# Stepwise changes to a nanobody against an antibiotic biosynthesis monooxygenase

The target was an antibiotic biosynthesis monooxygenase from Chloroflexota.

Target sequence, possibly one domain of the protein: MFVVCNRVSIHPDHAPQFEAMFMSRAHKVDQMPGFVSFQLLKPMKASDGYVVMVTWESKEHYHAWLKSESFHQGHSRTGSLPEGTMTSPQTIELYELLEHTRAEVS

Starting nanobody, numbered sequentially along the chain: QVQLVESGGGLVQAGGSLTLSCVASGRTFILLTMGWFRQAPGKEREFVAAIQLQYGYTNYADSVKGRFTISRDDAKNTVYLQMNSLKPEETAVYYCAASLEEDVTEDPSEYDYWGQGTQVTVSS

Co-folded model of the target and the binder:
């Protein structure tokens, strides 16, 4: 499996608006071929960034999503957030998932 | 959609210098690597240089190391190729390419987007 982390630094005054906007986009990505899971991580320390983490069955599924009209329509609204919402450029990190241990369901 | 547009090609004498530019437009925030390839008549497209857009590390073909420098403009989605001490055998169409991957790979099949190319002619 293939994990994508988008690290985004958000000004605290704009965090609720960012959270609301970003959570609505998760529903669209969860309908894409090869989608496994979506997690939005809120930092506990103000100096840390949010992490948008999406797990895919493969890198090819992720690339197909990036090229899709669904992705384009969901991410065309860069001007919908207040000026200064992002305090630094986003960082995209790509990982191969080597180990995934979950609690057993009884 | 991502579009790549090259500029800065032209005619230059051997030993001369030239700077190529590549401007990316559209969904540029998904791009992680940009680079340059070249193709001379009757030859296959070959790697020249690439730069990782988030961290800035680079890769160069052995034939251009020390003479060519790839760089980026943080205020724009623009990548530059500074070419110094040009040789006649470097006459080719130079293509800008971009990838969704972090690797500054030499393999053209790993690049997702390509420009139309710009002609560089080095006269002896």

Every structure and effect described here was predicted by computation, and none was measured.

1. E101D gave a better predicted binder than the starting design. In the nanobody's CDR3 loop, Glu101 had lain against Lys59 and His63 of a target helix and formed a salt bridge with the lysine. Aspartate carries the same charge on a side chain one carbon shorter. It kept both the contact and the salt bridge with Lys59, and met His63 through a hydrogen bond. The shorter acid may have fitted the space beside these residues more comfortably. This design became the reference, the best so far and the basis for further changes.

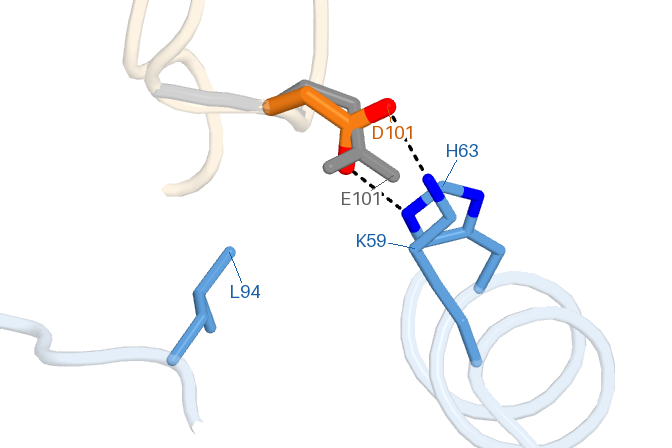
E101D beside target Lys59, His63 and Leu94, with the old side chain in gray, the new one in orange and the target's residues in blue. Here and below, any dashes link polar atoms that lie close in one sampled model; the text follows the consensus of the predictions, so the two can differ.

2. I30V/Q54M/D101S ranked far lower than the reference. Ile30 in CDR1 had rested against the target's Leu66 and Phe71, while Gln54 in CDR2 had lain along Thr91 and Ile92 of a target strand, hydrogen bonding to the Ile92 backbone. The variant could not be placed reliably on the target, so its contacts were unknown. Valine offers less hydrophobic surface, methionine lacks glutamine's amide, and serine cannot form a salt bridge with target Lys59. Any of these losses could have contributed.

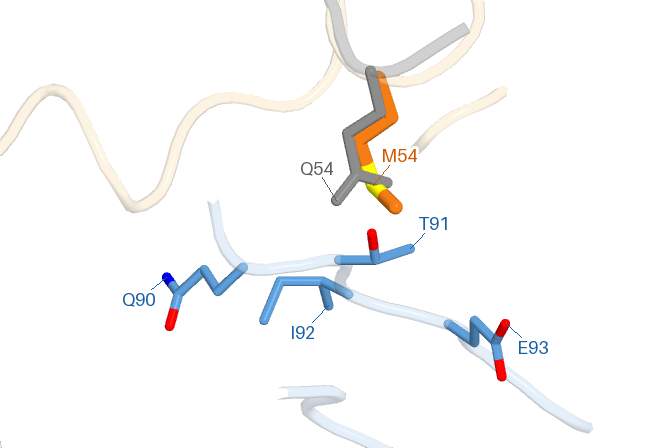
Q54M near target Gln90, Thr91, Ile92 and Glu93, with the variant laid onto the earlier design's pose.

3. F29G/L100K was a much poorer predicted binder. The nanobody's Phe29 had contacted target Phe71 and His75, and its Leu100 had sat against target His63 and Leu66. No dependable model of the new complex emerged. Glycine removed an aromatic ring and allowed more backbone freedom in CDR1. Lysine brought a positive charge to a partly hydrophobic site near the target's own Lys67, a plausible mismatch, although the two changes were not tested separately.

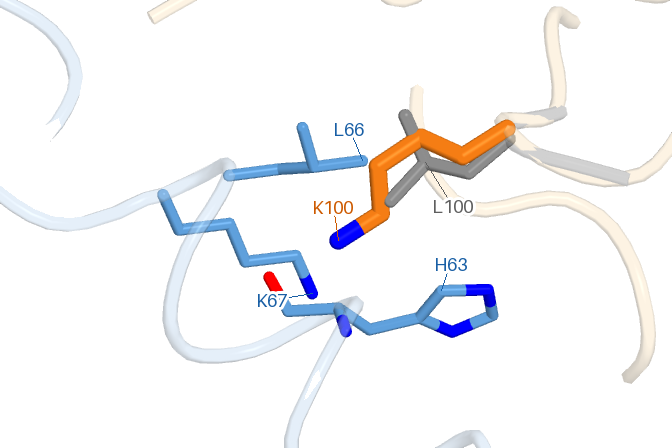
L100K near target His63, Leu66 and Lys67, with the variant laid onto the earlier design's pose.

4. For D112F, the predicted effect was negative. Asp112 in CDR3 had formed a salt bridge with target Lys67, and with phenylalanine in its place the binding arrangement became uncertain. Because this change came alone, the decline could be assigned to position 112. A bulky, uncharged ring probably suited the surroundings of the lysine less well than an acid, though the lost charge and the added bulk could not be told apart.

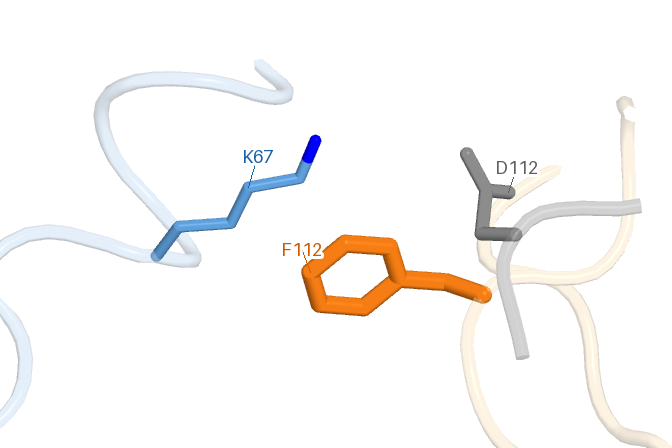
D112F beside target Lys67.

5. F29L/L100V/D101W ranked far lower. Leucine replaced the CDR1 ring that had met target Phe71 and His75, and valine shortened the side chain facing target His63 and Leu66. Tryptophan put a large aromatic group where Asp101 had made its polar bonds to target Lys59 and His63. The prediction did not settle on a trustworthy complex. Crowding and loss of charge at position 101 were reasonable suspects, but either of the other changes might also have mattered.

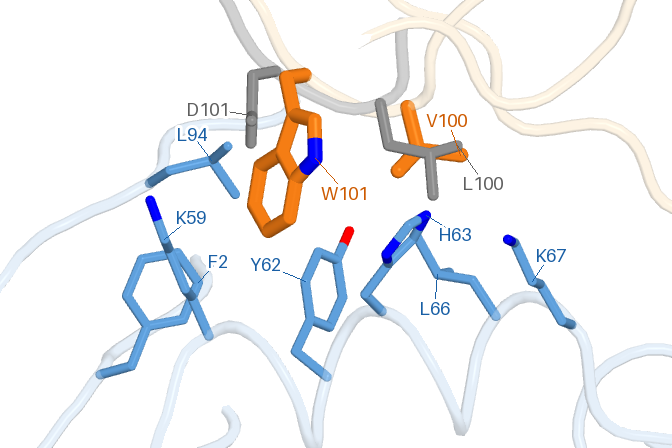
D101W and L100V among target Phe2, Lys59, Tyr62, His63, Leu66, Lys67 and Leu94.

6. Q52D/E102N was expected to be a much stronger binder. Position 52 in CDR2 had no consistent contact with the target as either glutamine or aspartate. In CDR3, Glu102 had only grazed target Leu94, and Asn102 grazed both Ile92 and Leu94. Elsewhere, the nanobody's Tyr55 came to rest against target Thr91, but its Arg27 lost hydrogen bonds to the backbone of target Leu66 and Ser68, and its Asp112 lost the salt bridge with Lys67.

These contacts did not readily explain so large a gain. Removing a charge beside the hydrophobic strand residues may have helped, or Asp52 may have influenced the shape of the loops. Both changes were carried into the new reference.

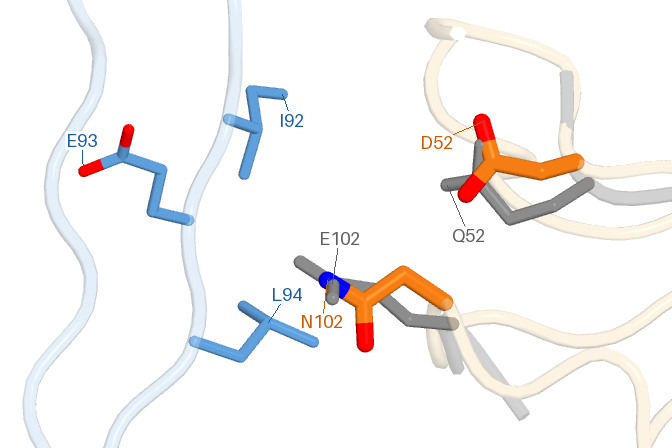
E102N and Q52D, shown with target Ile92, Glu93 and Leu94.

7. F29S/T105S/D112E ranked higher. In the reference, Phe29 had lain against target His75, which the small Ser29 only brushed. Position 105 in CDR3 made no lasting target contact before or after. Asp112 had been left only skimming target His63, whereas Glu112 lay against target Lys67 and restored the salt bridge to it.

Glutamate's extra reach was a plausible source of the gain, although no variant isolated it. The result also showed that an aromatic ring at position 29 was dispensable in this design. The variant became the reference, with all three changes kept.

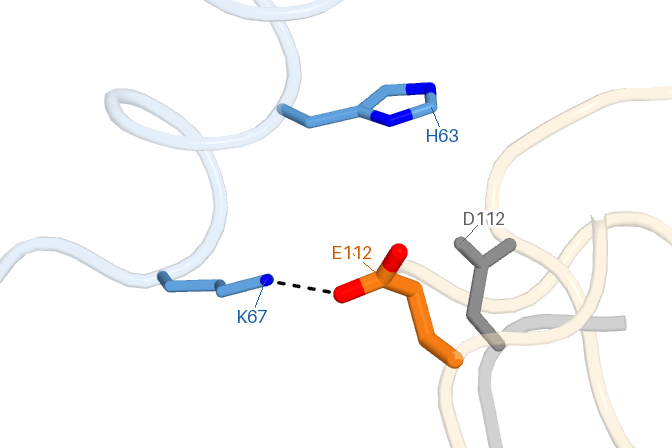
D112E beside target His63 and Lys67.

8. For D101E/N102H/Y113W, the predicted effect was strongly negative. Glu101 kept the salt bridge with target Lys59 and the hydrogen bond to target His63, and also leaned against the histidine. His102 preserved the contact that Asn102 had been making with target Leu94 and added a hydrogen bond to the Ile92 backbone. Trp113 in CDR3 rested against target Lys67, which Tyr113 had scarcely reached.

The added contacts thus gave no account of the decline. All three side chains had grown, and they may have strained the loop. Glutamate had also been the less favored acid in step 1, and since it could hydrogen bond to His63 here, that bond alone was unlikely to explain aspartate's advantage.

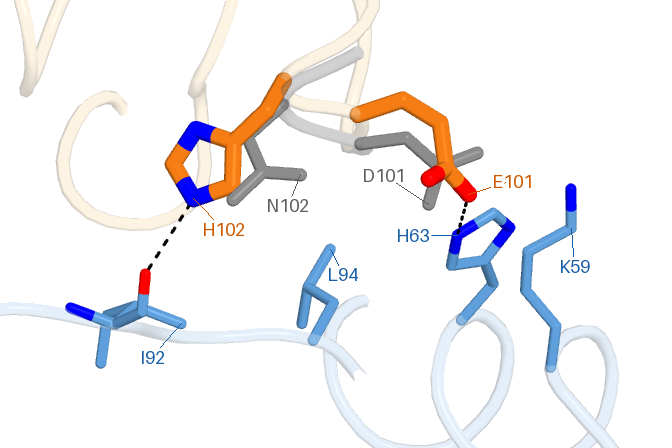
D101E and N102H near target Lys59, His63, Ile92 and Leu94.

9. I30V/Y55W/L100R was expected to be a much weaker binder. The changes affected the nanobody's contacts with target Leu66 and Phe71 at position 30, with Thr91 at position 55, and with His63 and Leu66 at position 100. The variant's position on the target was too uncertain to interpret. As in step 3, a long, positively charged side chain had replaced Leu100, and it may have been ill suited to that site. The smaller valine and larger tryptophan remained possible causes too.

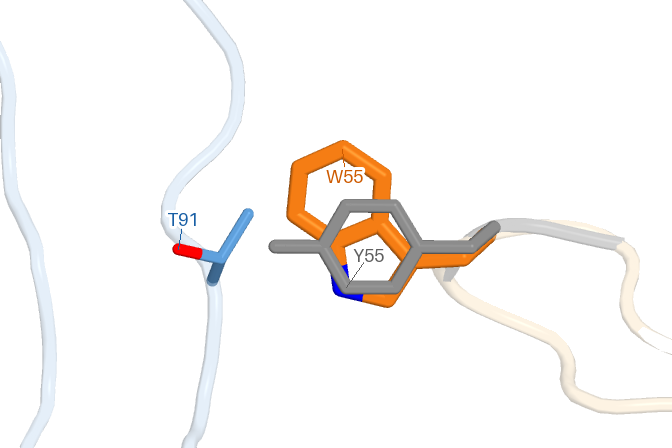
Y55W beside target Thr91, with the variant laid onto the earlier design's pose.

10. I30R/Y55E/N102Y ranked far below the reference. Arginine introduced a charge where Ile30 had met the hydrophobic Leu66 and Phe71 of the target. Glutamate removed the Tyr55 ring from target Thr91, and tyrosine added bulk where Asn102 had met target Leu94. No reliable binding arrangement was found. Burying a charge among nonpolar side chains is generally costly, which made Arg30 a likely contributor without establishing it as the cause.

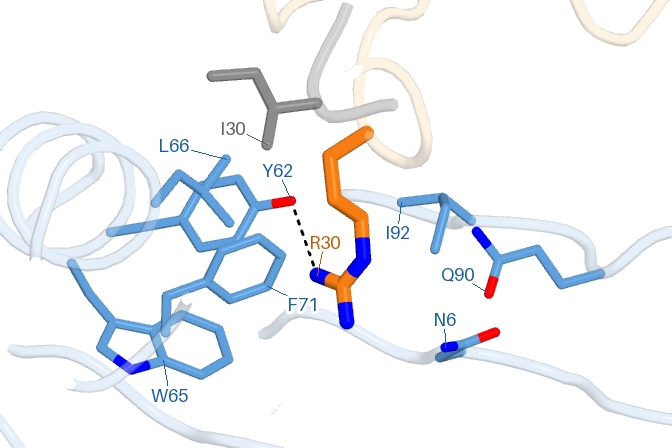
I30R among target Asn6, Tyr62, Trp65, Leu66, Phe71, Gln90 and Ile92.

11. E110D left predicted binding essentially unchanged. Glu110 in CDR3 had formed a salt bridge with target Lys59, while the shorter Asp110 made no regular contact with the target. That bridge therefore seemed to contribute little, perhaps because the nanobody's Asp101 already paired with the same lysine. The reference kept Glu110.

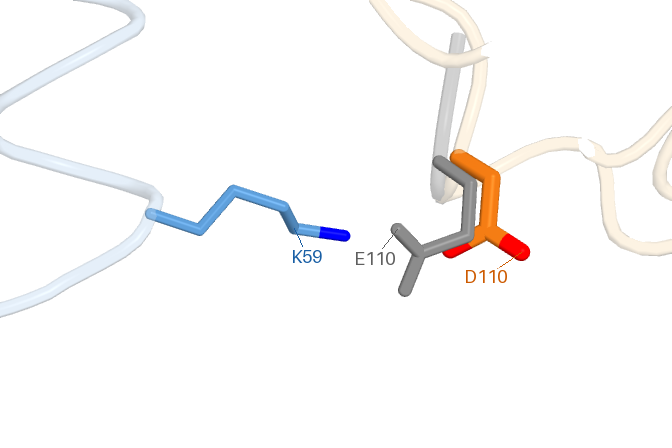
E110D near target Lys59.

12. Y55S/N102G was a poorer predicted binder. Ser55 did not maintain the tyrosine's contact with target Thr91, and Gly102 made only glancing contact with target Leu94. The nanobody's Arg27 gained a hydrogen bond to target His72, and its Asp101 gained contact with Leu94, but these evidently did not compensate. Both changes removed side-chain surface from the target strand, suggesting that coverage there was useful, though the share of each was unknown.

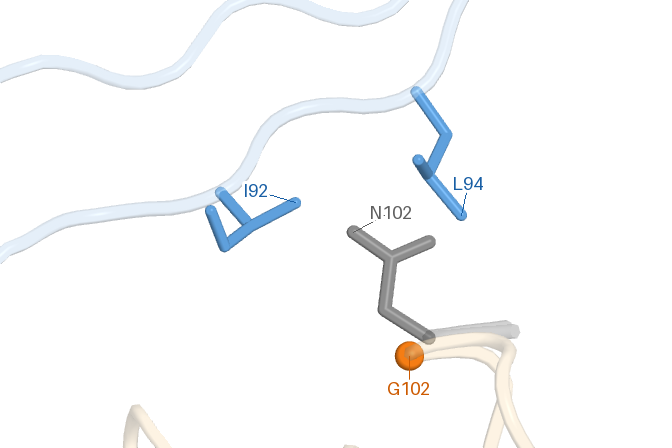
N102G beside target Ile92 and Leu94.

13. The predicted effect of L32F/D101G was large and negative. Leu32 in CDR1 had nestled against target Ile92 and Leu94, an aliphatic side chain on an aliphatic patch. Phenylalanine is also hydrophobic, but its rigid ring may have been too large for the space. Glycine at position 101 removed the side chain that had bonded to target Lys59 and His63. The complex could not be modelled with confidence, and either change might have been responsible.

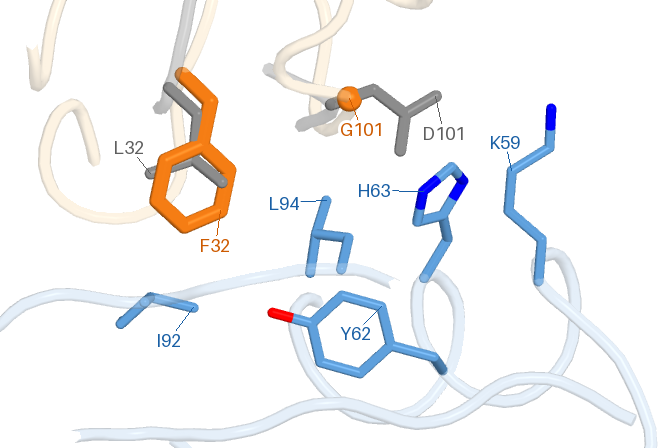
L32F and D101G near target Lys59, Tyr62, His63, Ile92 and Leu94.

14. E106R ranked about level with the reference. Neither glutamate nor arginine at this CDR3 position made sustained contact with the target. Even a reversal of charge was therefore tolerated, presumably because the side chain lay away from the interface. The change was not carried forward.

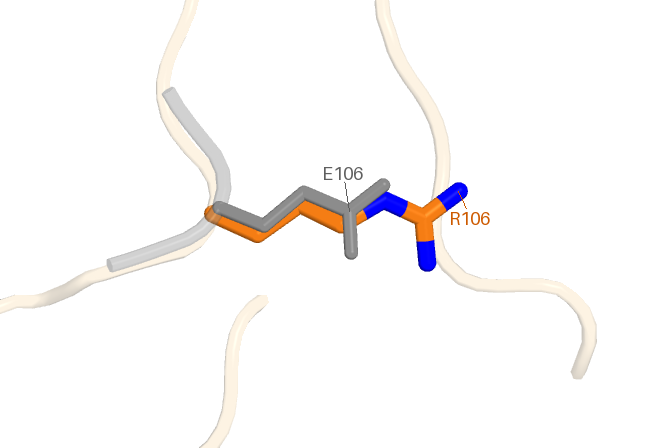
E106R, with no target residue close enough to be drawn.

15. R27H/I30V/L100S was a far poorer predicted binder. In the reference, Arg27 of CDR1 had formed a salt bridge with target Glu69 and lain against target His72. His27 contacted Phe71 and His72 and hydrogen bonded to the latter, but lost the salt bridge. Val30 still met target Leu66 and Phe71. Ser100, however, only skimmed target Tyr62, His63, Leu66 and Leu94, where leucine had sat firmly against His63 and Leu66.

The nanobody also lost the contacts of Tyr55 with target Thr91 and Asn102 with target Leu94, as well as the salt bridge from Glu112 to target Lys67. This wider loosening was consistent with Leu100 acting as an anchor, though the CDR1 changes could have shared in it.

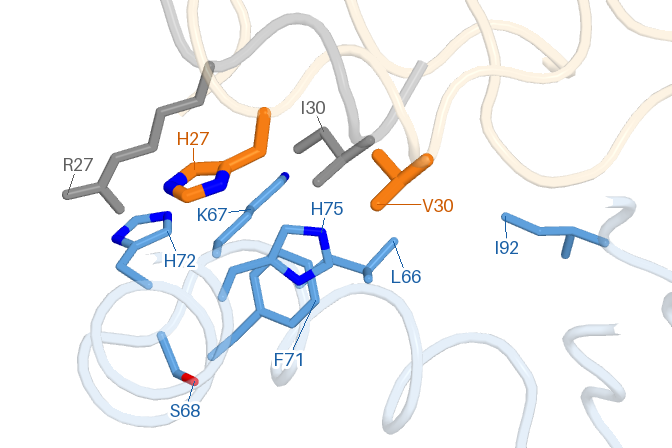
R27H and I30V near target Leu66, Lys67, Ser68, Phe71, His72, His75 and Ile92.

16. R27E/L32M was expected to be a far weaker binder. Glu27 hydrogen bonded to target His72, but it replaced the salt bridge to target Glu69 with a like charge that could be repelled. Met32 kept contact with target Ile92 and lost Leu94, and the nanobody's Asn102 lost Leu94 as well. Charge mismatch at one site and poorer hydrophobic fit at the other may both have contributed.

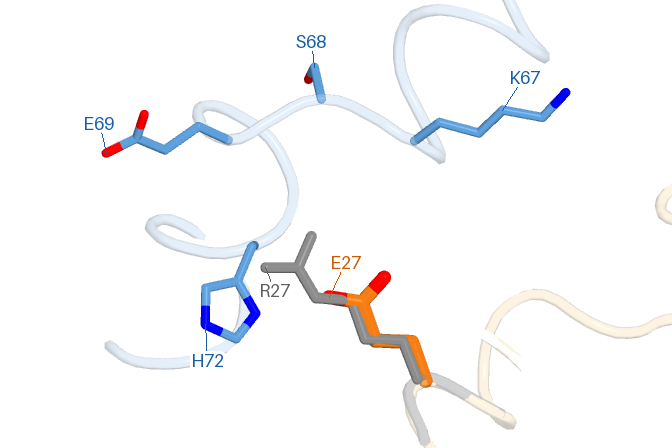
R27E near target Lys67, Ser68, Glu69 and His72.

17. R27W/N102L ranked lower. Trp27 lay against target Lys67 and His72 and hydrogen bonded to the histidine, but it could not replace arginine's salt bridge with target Glu69. Leu102, although more hydrophobic than asparagine, only brushed target Ile92 and Leu94. Histidine, glutamate and tryptophan at position 27 had each bonded to His72 and lacked the Glu69 bridge, and each appeared in a variant that ranked lower. This suggested a preference for arginine, although position 27 was never changed alone.

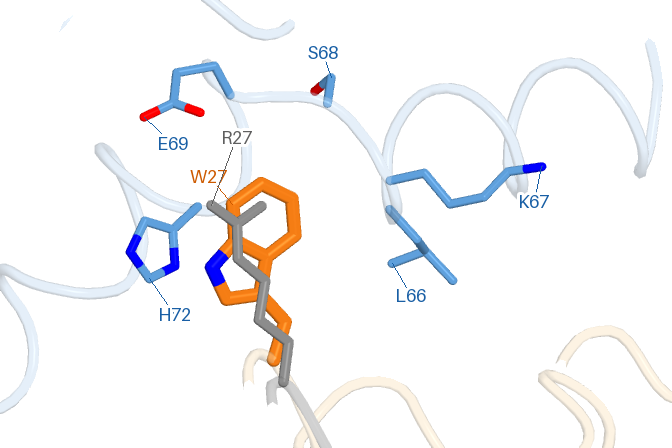
R27W near target Leu66, Lys67, Ser68, Glu69 and His72.

The best design overall was the reference established in step 7, which carried F29S/Q52D/E101D/E102N/T105S/D112E. It was expected to be a much stronger binder than the starting nanobody, and its interface was predicted with moderate confidence.

Final sequence: QVQLVESGGGLVQAGGSLTLSCVASGRTSILLTMGWFRQAPGKEREFVAAIDLQYGYTNYADSVKGRFTISRDDAKNTVYLQMNSLKPEETAVYYCAASLDNDVSEDPSEYEYWGQGTQVTVSS

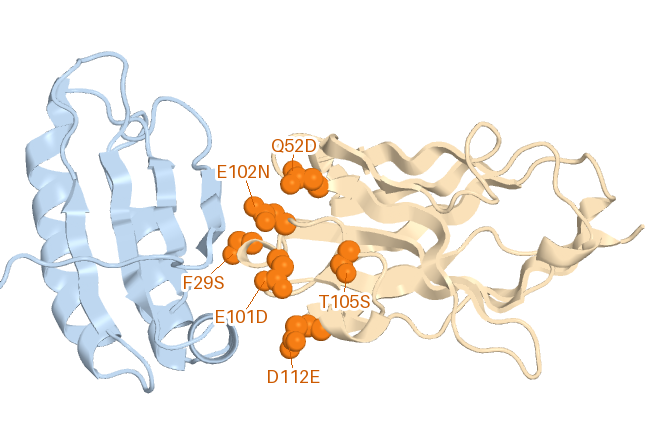
The whole final complex, with the target in pale blue, the nanobody in pale orange and the side chains that differ from the start as orange spheres.

Against this target, the predictions favored a hydrophobic center made of medium-sized aliphatic side chains. The nanobody's Ile30 met target Leu66 and Phe71, its Leu32 met Ile92 and Leu94, and its Leu100 met His63 and Leu66. Along the target strand, the best design placed Gln54 where its amide could bond to the Ile92 backbone, Tyr55 against Thr91, and a small, neutral Asn102 beside Leu94. These preferences were inferred from combined changes, so none was established individually.

Around that center, the predictions favored complementary charges of suitable length: a short aspartate at 101 for target Lys59 and His63, a longer glutamate at 112 for target Lys67, and arginine at 27 for target Glu69. The clearest evidence came from single changes, which favored aspartate over glutamate at 101 and aspartate over phenylalanine at 112. Positions 106 and 110 tolerated the changes tried, and position 29 did not need its ring. The predictions disfavored designs that charged or resized the hydrophobic center, removed the acid at 101 or 112, or gave up Arg27, and extra contacts from larger side chains were no assurance of stronger predicted binding.